# Reading a nanobody interface on an archaeal proteasome assembly chaperone family protein, one mutant at a time

The target is a proteasome assembly chaperone family protein from Archaea; the chain shown may be one domain of it.

Target sequence: MLEASIERGDVRHKASMLLMDNAVLVLFYEEPMRIGTLAFSTPGLRGGATTSSVLLGGKYLIAARALAERAAALFNRMSLVSLNTRLSEGEALRLYSQLLDKVRGEGKSVDLSREKLEVKDESGHDGQDRGRQG

The binder is a nanobody, numbered sequentially along its chain.

Starting nanobody sequence: QVQLQESGGGLVQPGGSLRLSCAASGSISRFDRMGWYRQAPGKQREQVATILNGDITYYADSVKGRFTISRDNAKNTVYLQMNSLKPEDTAVYYCNALKYREVKGSYDSWGQGTQVTVSS

Here is the predicted structure of the unmutated complex.
Amino acid sequence: MLEASIERGDVRHKASMLLMDNAVLVLFYEEPMRIGTLAFSTPGLRGGATTSSVLLGGKYLIAARALAERAAALFNRMSLVSLNTRLSEGEALRLYSQLLDKVRGEGKSVDLSREKLEVKDESGHDGQDRGRQG
Amino acid sequence: QVQLQESGGGLVQPGGSLRLSCAASGSISRFDRMGWYRQAPGKQREQVATILNGDITYYADSVKGRFTISRDNAKNTVYLQMNSLKPEDTAVYYCNALKYREVKGSYDSWGQGTQVTVSS
Repeated sequence: MLEASIERGDVRHKASMLLMDNAVLVLFYEEPMRIGTLAFSTPGLRGGATTSSVLLGGKYLIAARALAERAAALFNRMSLVSLNTRLSEGEALRLYSQLLDKVRGEGKSVDLSREKLEVKDESGHDGQDRGRQG
Repeated sequence: QVQLQESGGGLVQPGGSLRLSCAASGSISRFDRMGWYRQAPGKQREQVATILNGDITYYADSVKGRFTISRDNAKNTVYLQMNSLKPEDTAVYYCNALKYREVKGSYDSWGQGTQVTVSS
């Protein structure tokens, strides 16, 4: 399981990711690891509409769905996202979007290591820059 | 139902810039997500850039660092600034606005698209 973290204040926010052949699981939490609002998505568009839904929980509906959709798109797989946090929904979406990009960077490093046995390819824009986009 | 209209497409040389606009017929502040998608001939429509409430933005890897999405709620318009354009950016660009229907489903609108062609 790949992991990344971001410190904010005196809290460590973590993402733990399991990449499978047909799916990606991402757990977002403040330590210790706990399941929170659970959402899933499939990759791509279905008739132009989003393919995400919440399976469990009543808070963070927008953030969990958006993170699941992003994860499904990034990995071209079904996604399952758990979001457990005390942050506001807007803050969670902002911070955990960065954390998703960070943990994906760890997954790309692993995939590139396996691909070096066959084909060389490197791309590596990291360091999510929120301010540039607003 | 809110209608979306794209503009700003055209023919440009590699390395050039274009700015796309997506004008909405109503308030865009009520949507949870707006974004730009593109479709090249013979390819599936792909996500290019997304902006959420709170000005949280996402980009496809192929455009990150070159494209910037922004919005102006007072003008009910979303923009896509495209710099350092490449031939592979050639596509019809579509604007999308989405409101989540709580747990599942969504209400979304699509524009009719604007052509961007990058060629020498």

The structures and binding outcomes below are all computed, not measured, so read every effect on binding as a model's prediction.

## 1. L52→T and I56→L

What happens when CDR2 of the starting nanobody, our first working design, takes L52→T together with I56→L?

Prediction: this mutant ranks far worse, and the working design stays as it is. In that design, binder L52 rests against target L93, while binder I56 covers target L93 and R94. The model finds no reliable placement for the mutant, so there are no new contacts to compare. Threonine is smaller and more polar than leucine, which probably suits L93 less well, but the paired mutations can't be judged separately.

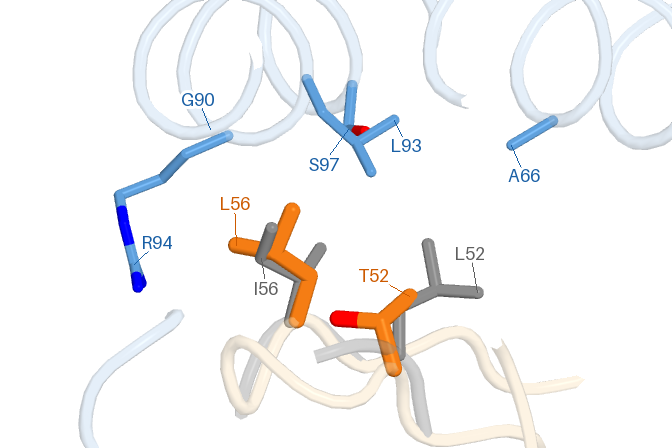
L52→T and I56→L near target L93 and R94, with the old side chains gray, the new ones orange and the target's residues blue. Throughout, dashed lines are the polar contacts of just the one model drawn; the text counts only contacts that most of the models share.

## 2. R101→I

In CDR3, what does R101→I do, swapping a charged side chain for an oily one?

Prediction: the mutant is predicted to bind better, so I101 joins the working design. The contacts explain little. Both the old arginine and the new isoleucine only graze target R65, the pose shifts, and neighboring binder residue E102 loses a backbone hydrogen bond to R65. One plausible inference is that removing a positive charge near the positively charged R65 eases repulsion.

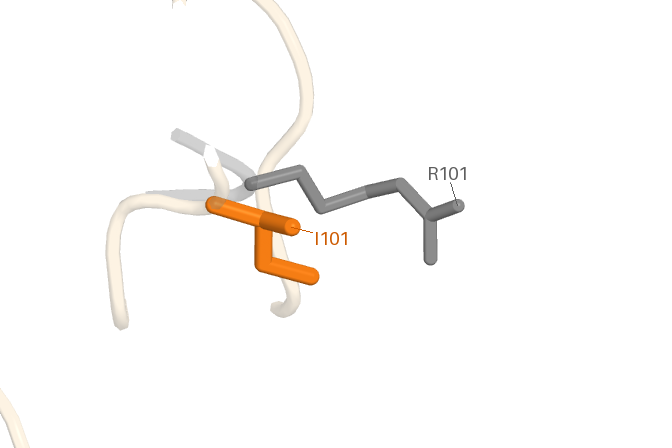
R101→I in CDR3, with no target residue close enough to be drawn.

## 3. Y58→D and L98→P

How does the working design respond to Y58→D in CDR2 combined with L98→P in CDR3?

Prediction: predicted affinity falls sharply, and neither mutation is kept. Binder Y58 had been lying against target R70 and S97, with a hydrogen bond to S97, and binder L98 had been touching target T50. The mutant yields no dependable pose. Aspartate lacks tyrosine's aromatic ring, a likely handicap here, though L98→P may share the blame.

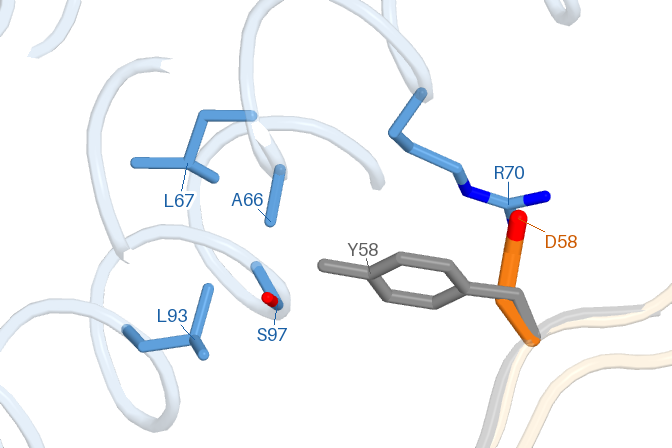
Y58→D, laid onto the earlier design's pose, near target R70, L93 and S97.

## 4. L52→F

Position 52 in CDR2 comes up again: what does L52→F do on its own?

Prediction: predicted binding is stronger, and F52 enters the working design. The old leucine met target L93; the new phenylalanine meets L93 and also target A66. Elsewhere, binder V103 gives up its contact with target L61. The larger aromatic side chain probably covers more of this nonpolar surface, which would fit the improvement.

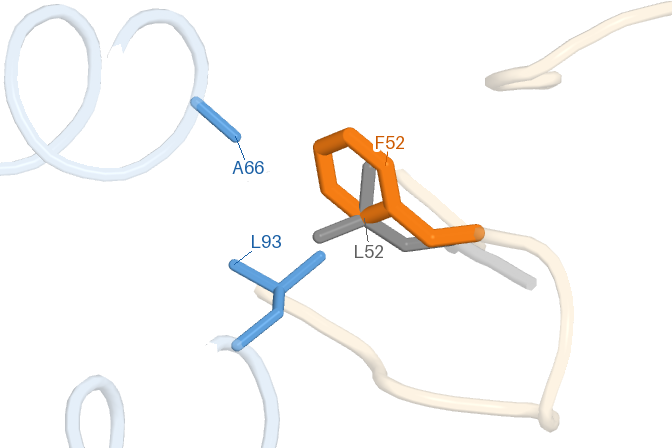
L52→F beside target A66 and L93.

## 5. Y58→I

What if Y58 in CDR2 becomes isoleucine, with nothing else changed?

Prediction: the mutation is predicted to impair binding severely, so Y58 stays. Isoleucine still touches target R70 and S97 and adds L93, but the hydrogen bond to S97 is gone. The pose also shifts: binder Y37 leaves target L45, and binder G54 loses its backbone hydrogen bond to target R94. Isoleucine has neither tyrosine's hydroxyl nor its aromatic ring, and that likely matters more than the added contact with L93.

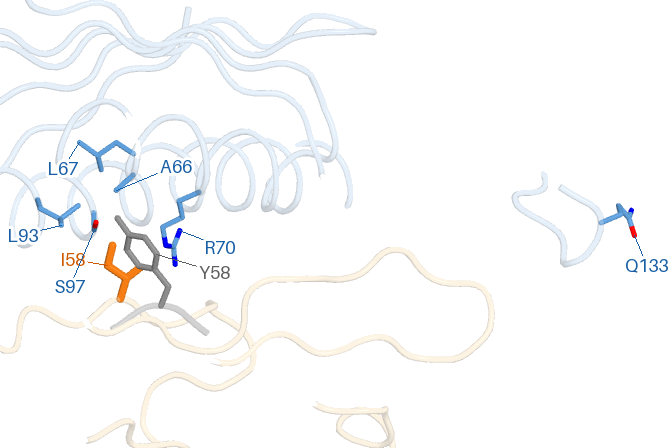
Y58→I near target R70, L93 and S97.

## 6. F52→Y and Y100→L

Can the working design take F52→Y in CDR2 alongside Y100→L in CDR3?

Prediction: the mutant ranks far worse, and both original residues remain. Binder F52 had been covering target A66 and L93. Binder Y100 had been nestled against target I62, R65 and E69, with a hydrogen bond to E69. No trustworthy pose emerges for the pair. Leucine's side chain can't form a hydrogen bond with E69, a probable weakness, but the result doesn't separate that from the change at 52.

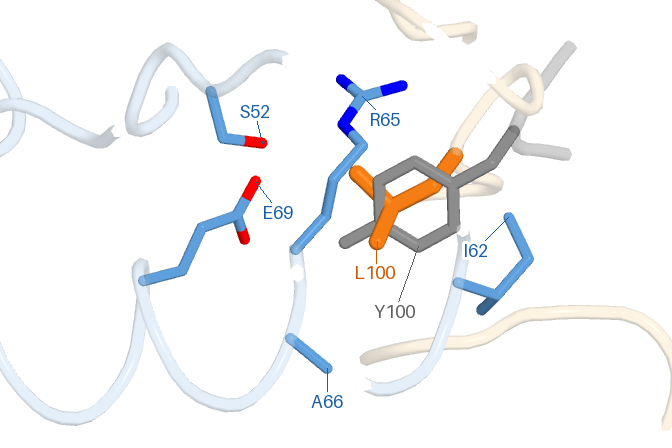
Y100→L near target I62, R65 and E69.

## 7. I56→L and Y100→R

What follows from I56→L in CDR2 together with Y100→R in CDR3?

Prediction: predicted binding is much weaker, and the working design is unchanged. The residues replaced are I56, which sits over target L93 and R94, and Y100, which contacts target I62, R65 and E69 and hydrogen-bonds to E69. Again the model offers no pose worth interpreting. Arginine could be attracted to E69, but it also brings positive charge close to R65 and lacks an aromatic ring. That may explain the drop, although I56→L is not ruled out.

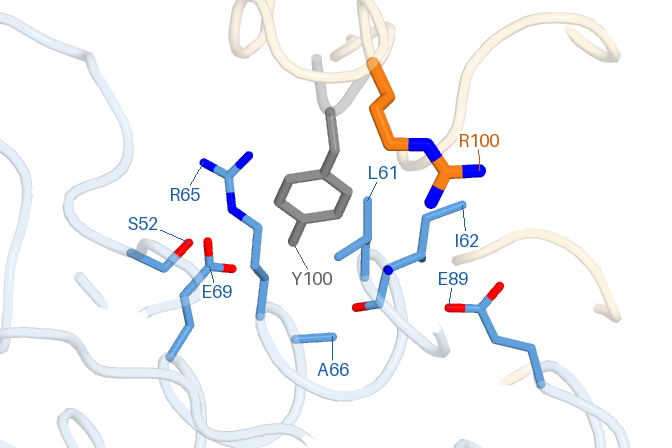
Y100→R, laid onto the earlier design's pose, near target I62, R65 and E69.

## 8. D32→W and I56→E

How does the design fare with D32→W in CDR1 and I56→E in CDR2?

Prediction: this mutant is predicted to bind far worse, so D32 and I56 are retained. Before the change, binder D32 touches target I62, and binder I56 covers target L93 and R94. Afterward, there is no credible pose to read. Glutamate might attract R94, yet its charge is a poor match for oily L93. That is only a partial inference, because the change at 32 came with it.

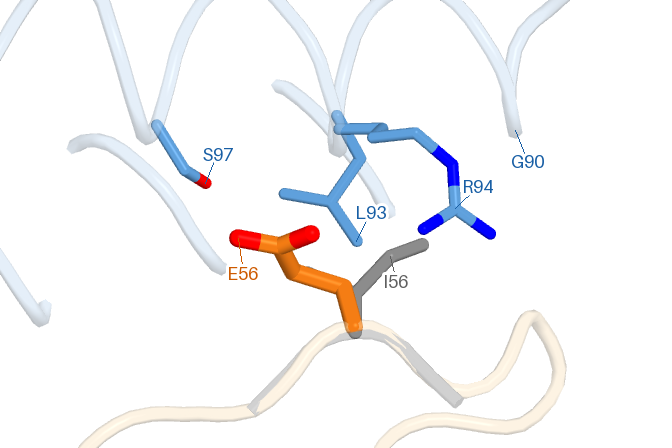
I56→E, laid onto the earlier design's pose, near target L93 and R94.

## 9. F52→I and K104→R

What do F52→I in CDR2 and K104→R in CDR3 do together?

Prediction: predicted affinity drops by a large margin, and neither mutation is carried forward. I52 keeps target L93 but loses A66. R104 preserves what K104 had: contact with target S53 and a backbone hydrogen bond to target R65. As the pose shifts, binder D55 and D61 gain salt bridges with target R94 and K108, while binder G54 loses its backbone hydrogen bond to R94. Isoleucine's smaller, nonaromatic side chain may be part of the problem, but the pair leaves this unproven.

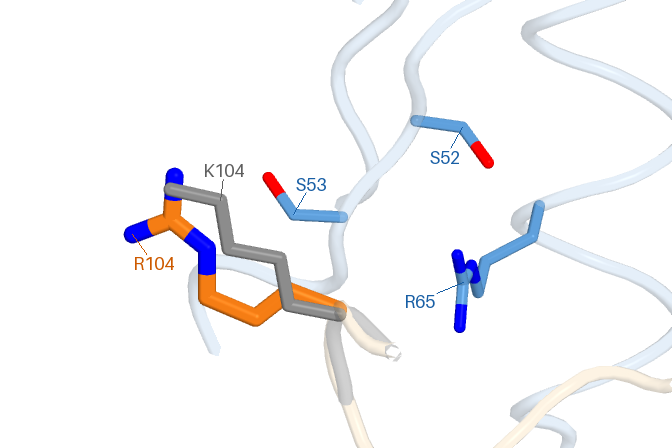
K104→R near target S53 and R65.

## 10. G105→S

In CDR3, does a small side chain at 105 matter, as in G105→S?

Prediction: the mutant ranks about level with the working design, which keeps G105. The backbone hydrogen bond from position 105 to target R65 survives, and binder D108 picks up a contact with target A49. Since that bond comes from the backbone, a change of side chain might well leave it alone.

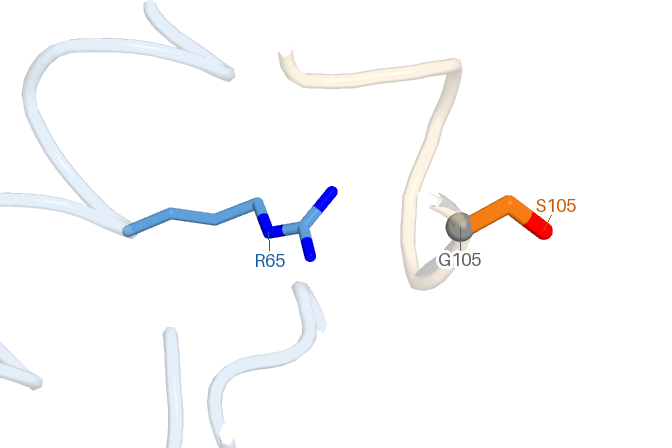
G105→S beside target R65.

## 11. S106→A and D108→F

What comes of S106→A and D108→F, both in CDR3?

Prediction: the pair is predicted to improve binding, and A106 and F108 both enter the working design. Position 106 merely brushes target T50 before and after. Position 108 changes more: aspartate hardly met target G48, whereas phenylalanine lies against G48 and A49. The pose shifts too. A large nonpolar side chain plausibly suits this uncharged patch better than a charged one, though this mutant alone can't assign the gain.

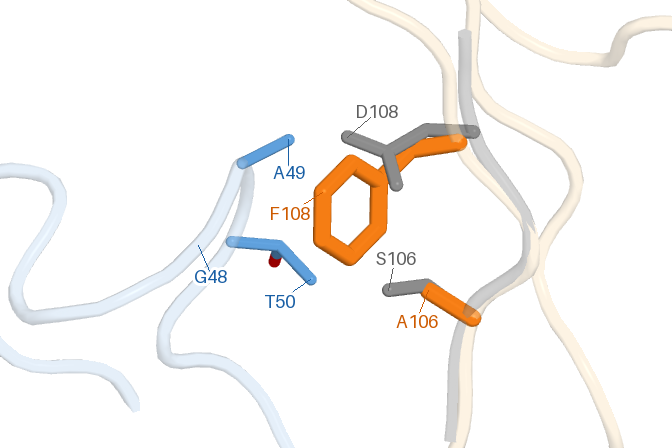
S106→A and D108→F near target G48, A49 and T50.

## 12. V103→W and A106→S

How does the updated CDR3 respond to V103→W with A106→S?

Prediction: the mutant ranks worse, a plain loss rather than a collapse, and V103 and A106 stay. W103 keeps the backbone-to-backbone hydrogen bond and the contact with target V54, and adds target L61. S106 still only skims T50. With the pose shifted, the side chain of binder R33 loses its hydrogen bond to the backbone of target A49, and binder W110 trades A49 for G48. Tryptophan's bulk may disturb these neighbors, but the mutations aren't separated.

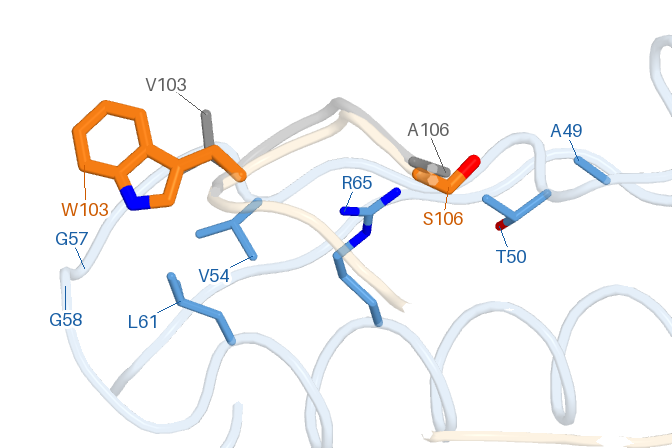
V103→W and A106→S near target A49, T50, V54 and L61.

## 13. Y100→W

If Y100 in CDR3 gives way to another aromatic residue, Y100→W, what follows?

Prediction: predicted binding is far weaker, so Y100 remains. Tyrosine's contacts with target I62, R65 and E69, including the hydrogen bond to E69, have no reliable counterpart, because the mutant lacks a dependable pose. Tryptophan is aromatic but bulkier and has no hydroxyl, so aromaticity alone is probably not enough here.

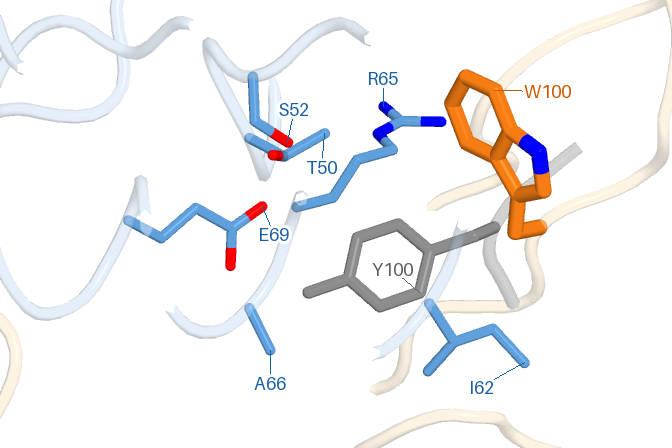
Y100→W, laid onto the earlier design's pose, near target I62, R65 and E69.

## 14. L98→V and I101→W

What is the effect of L98→V and I101→W, both in CDR3?

Prediction: the mutant is predicted to bind far worse, and both mutations are dropped. V98 keeps target T50 but loses A49, as might be expected of a smaller side chain. W101 gains a backbone hydrogen bond to target R65. The shifted pose costs the R33 side chain its bond to the A49 backbone, binder R45 its contact with target L45, and binder K104 its backbone hydrogen bond to R65. Which mutation drives this is unclear.

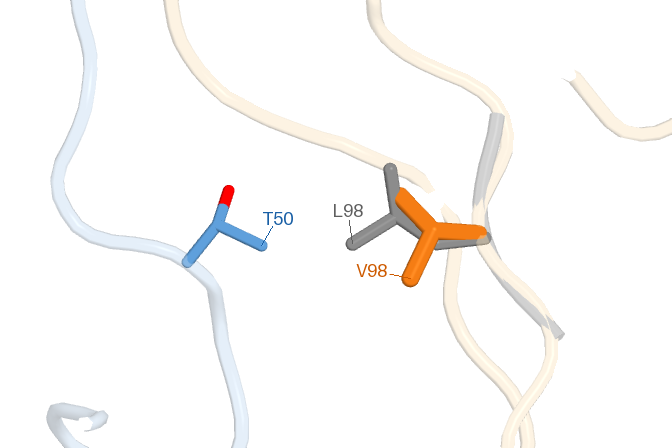
L98→V near target T50, with the old binder laid onto the new pose.

## 15. Y58→D and V103→L

Y58→D appears again in CDR2, now with V103→L in CDR3: what is the result?

Prediction: predicted affinity falls heavily, and the working design holds. D58 forms a salt bridge with target R70 but replaces tyrosine's contacts with R70 and S97 and its hydrogen bond to S97. L103 loses both packing and backbone pairing with target V54, and just reaches S53. The R33 side chain switches its bond from the backbone of A49 to that of T50, while binder Y37 and R45 leave target L45. The new charge pairing evidently doesn't offset the rest in the model, though the share of each mutation is unknown.

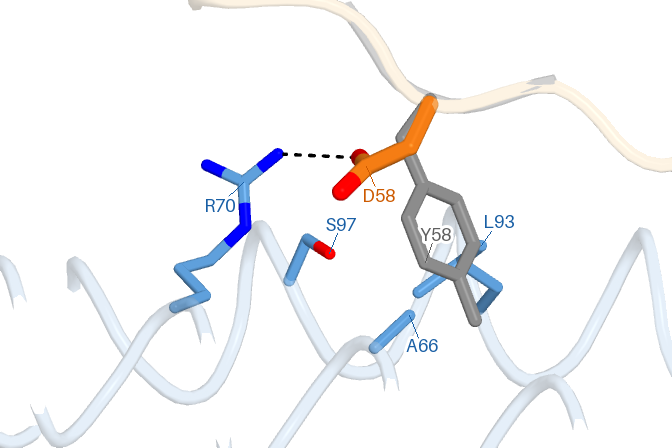
Y58→D near target R70 and S97, with the old binder laid onto the new pose.

## 16. F108→D

What happens if position 108 in CDR3 returns to aspartate, F108→D, while A106 stays?

Prediction: the mutant ranks far worse, so F108 is kept. Aspartate only grazes target G48 and A49, where phenylalanine sat firmly. Binder V103 gains target L61, but binder Y59 and K104 lose backbone hydrogen bonds to target R70 and R65. This single mutation ties a large predicted effect to F108 itself, probably because aspartate is smaller and charged.

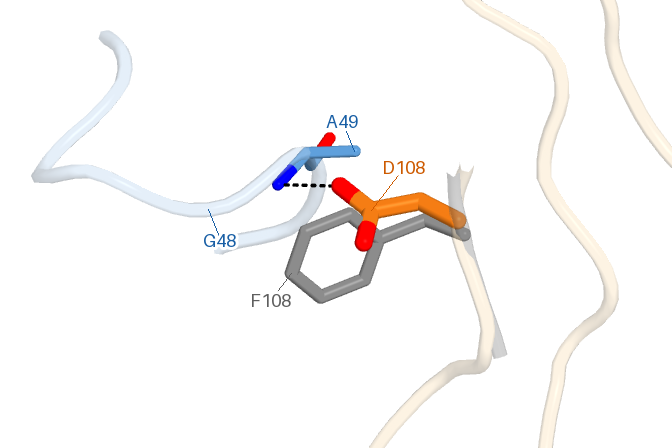
F108→D beside target G48 and A49.

## The final design

The best design overall is the working design from mutant 11, carrying L52→F, R101→I, S106→A and D108→F. It ranks far better than the starting nanobody.

Final nanobody sequence: QVQLQESGGGLVQPGGSLRLSCAASGSISRFDRMGWYRQAPGKQREQVATIFNGDITYYADSVKGRFTISRDNAKNTVYLQMNSLKPEDTAVYYCNALKYIEVKGAYFSWGQGTQVTVSS

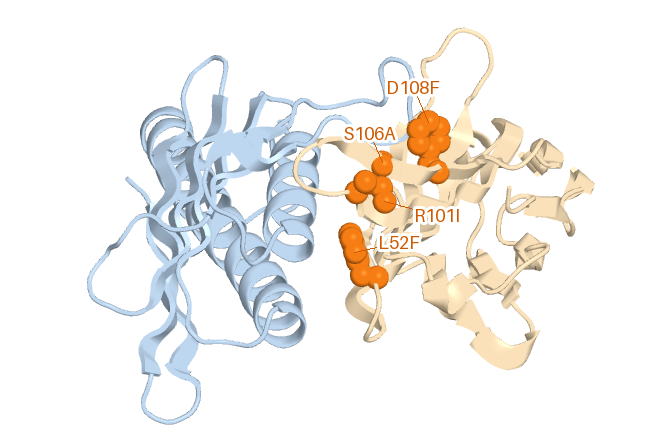
The whole final complex, with the target pale blue, the binder pale orange and the side chains that differ from the start as orange spheres.

## What this target wants from a binder

The predictions favor tyrosine at binder positions 58 and 100. Y58 serves target R70 and S97, and isoleucine alone is a poor substitute; aspartate also fares badly, though only in pairs. Y100 serves I62, R65 and E69, and even tryptophan fails there in the model.

They also favor large, nonpolar aromatic side chains at 52, facing A66 and L93, and at 108, facing G48 and A49. Phenylalanine helps at 52 by itself, and returning 108 to aspartate is costly. At 101, isoleucine is preferred to arginine, for reasons the contacts leave mostly open.

More tentatively, I56, L98 and V103 look worth keeping for their contacts with L93 and R94, with A49 and T50, and with V54. Their replacements were always tested alongside other mutations. Position 105 appears tolerant of serine.

What the predictions advise against is trading these fitted side chains for smaller or charged ones, or assuming that a new salt bridge or extra contact will make up for the loss.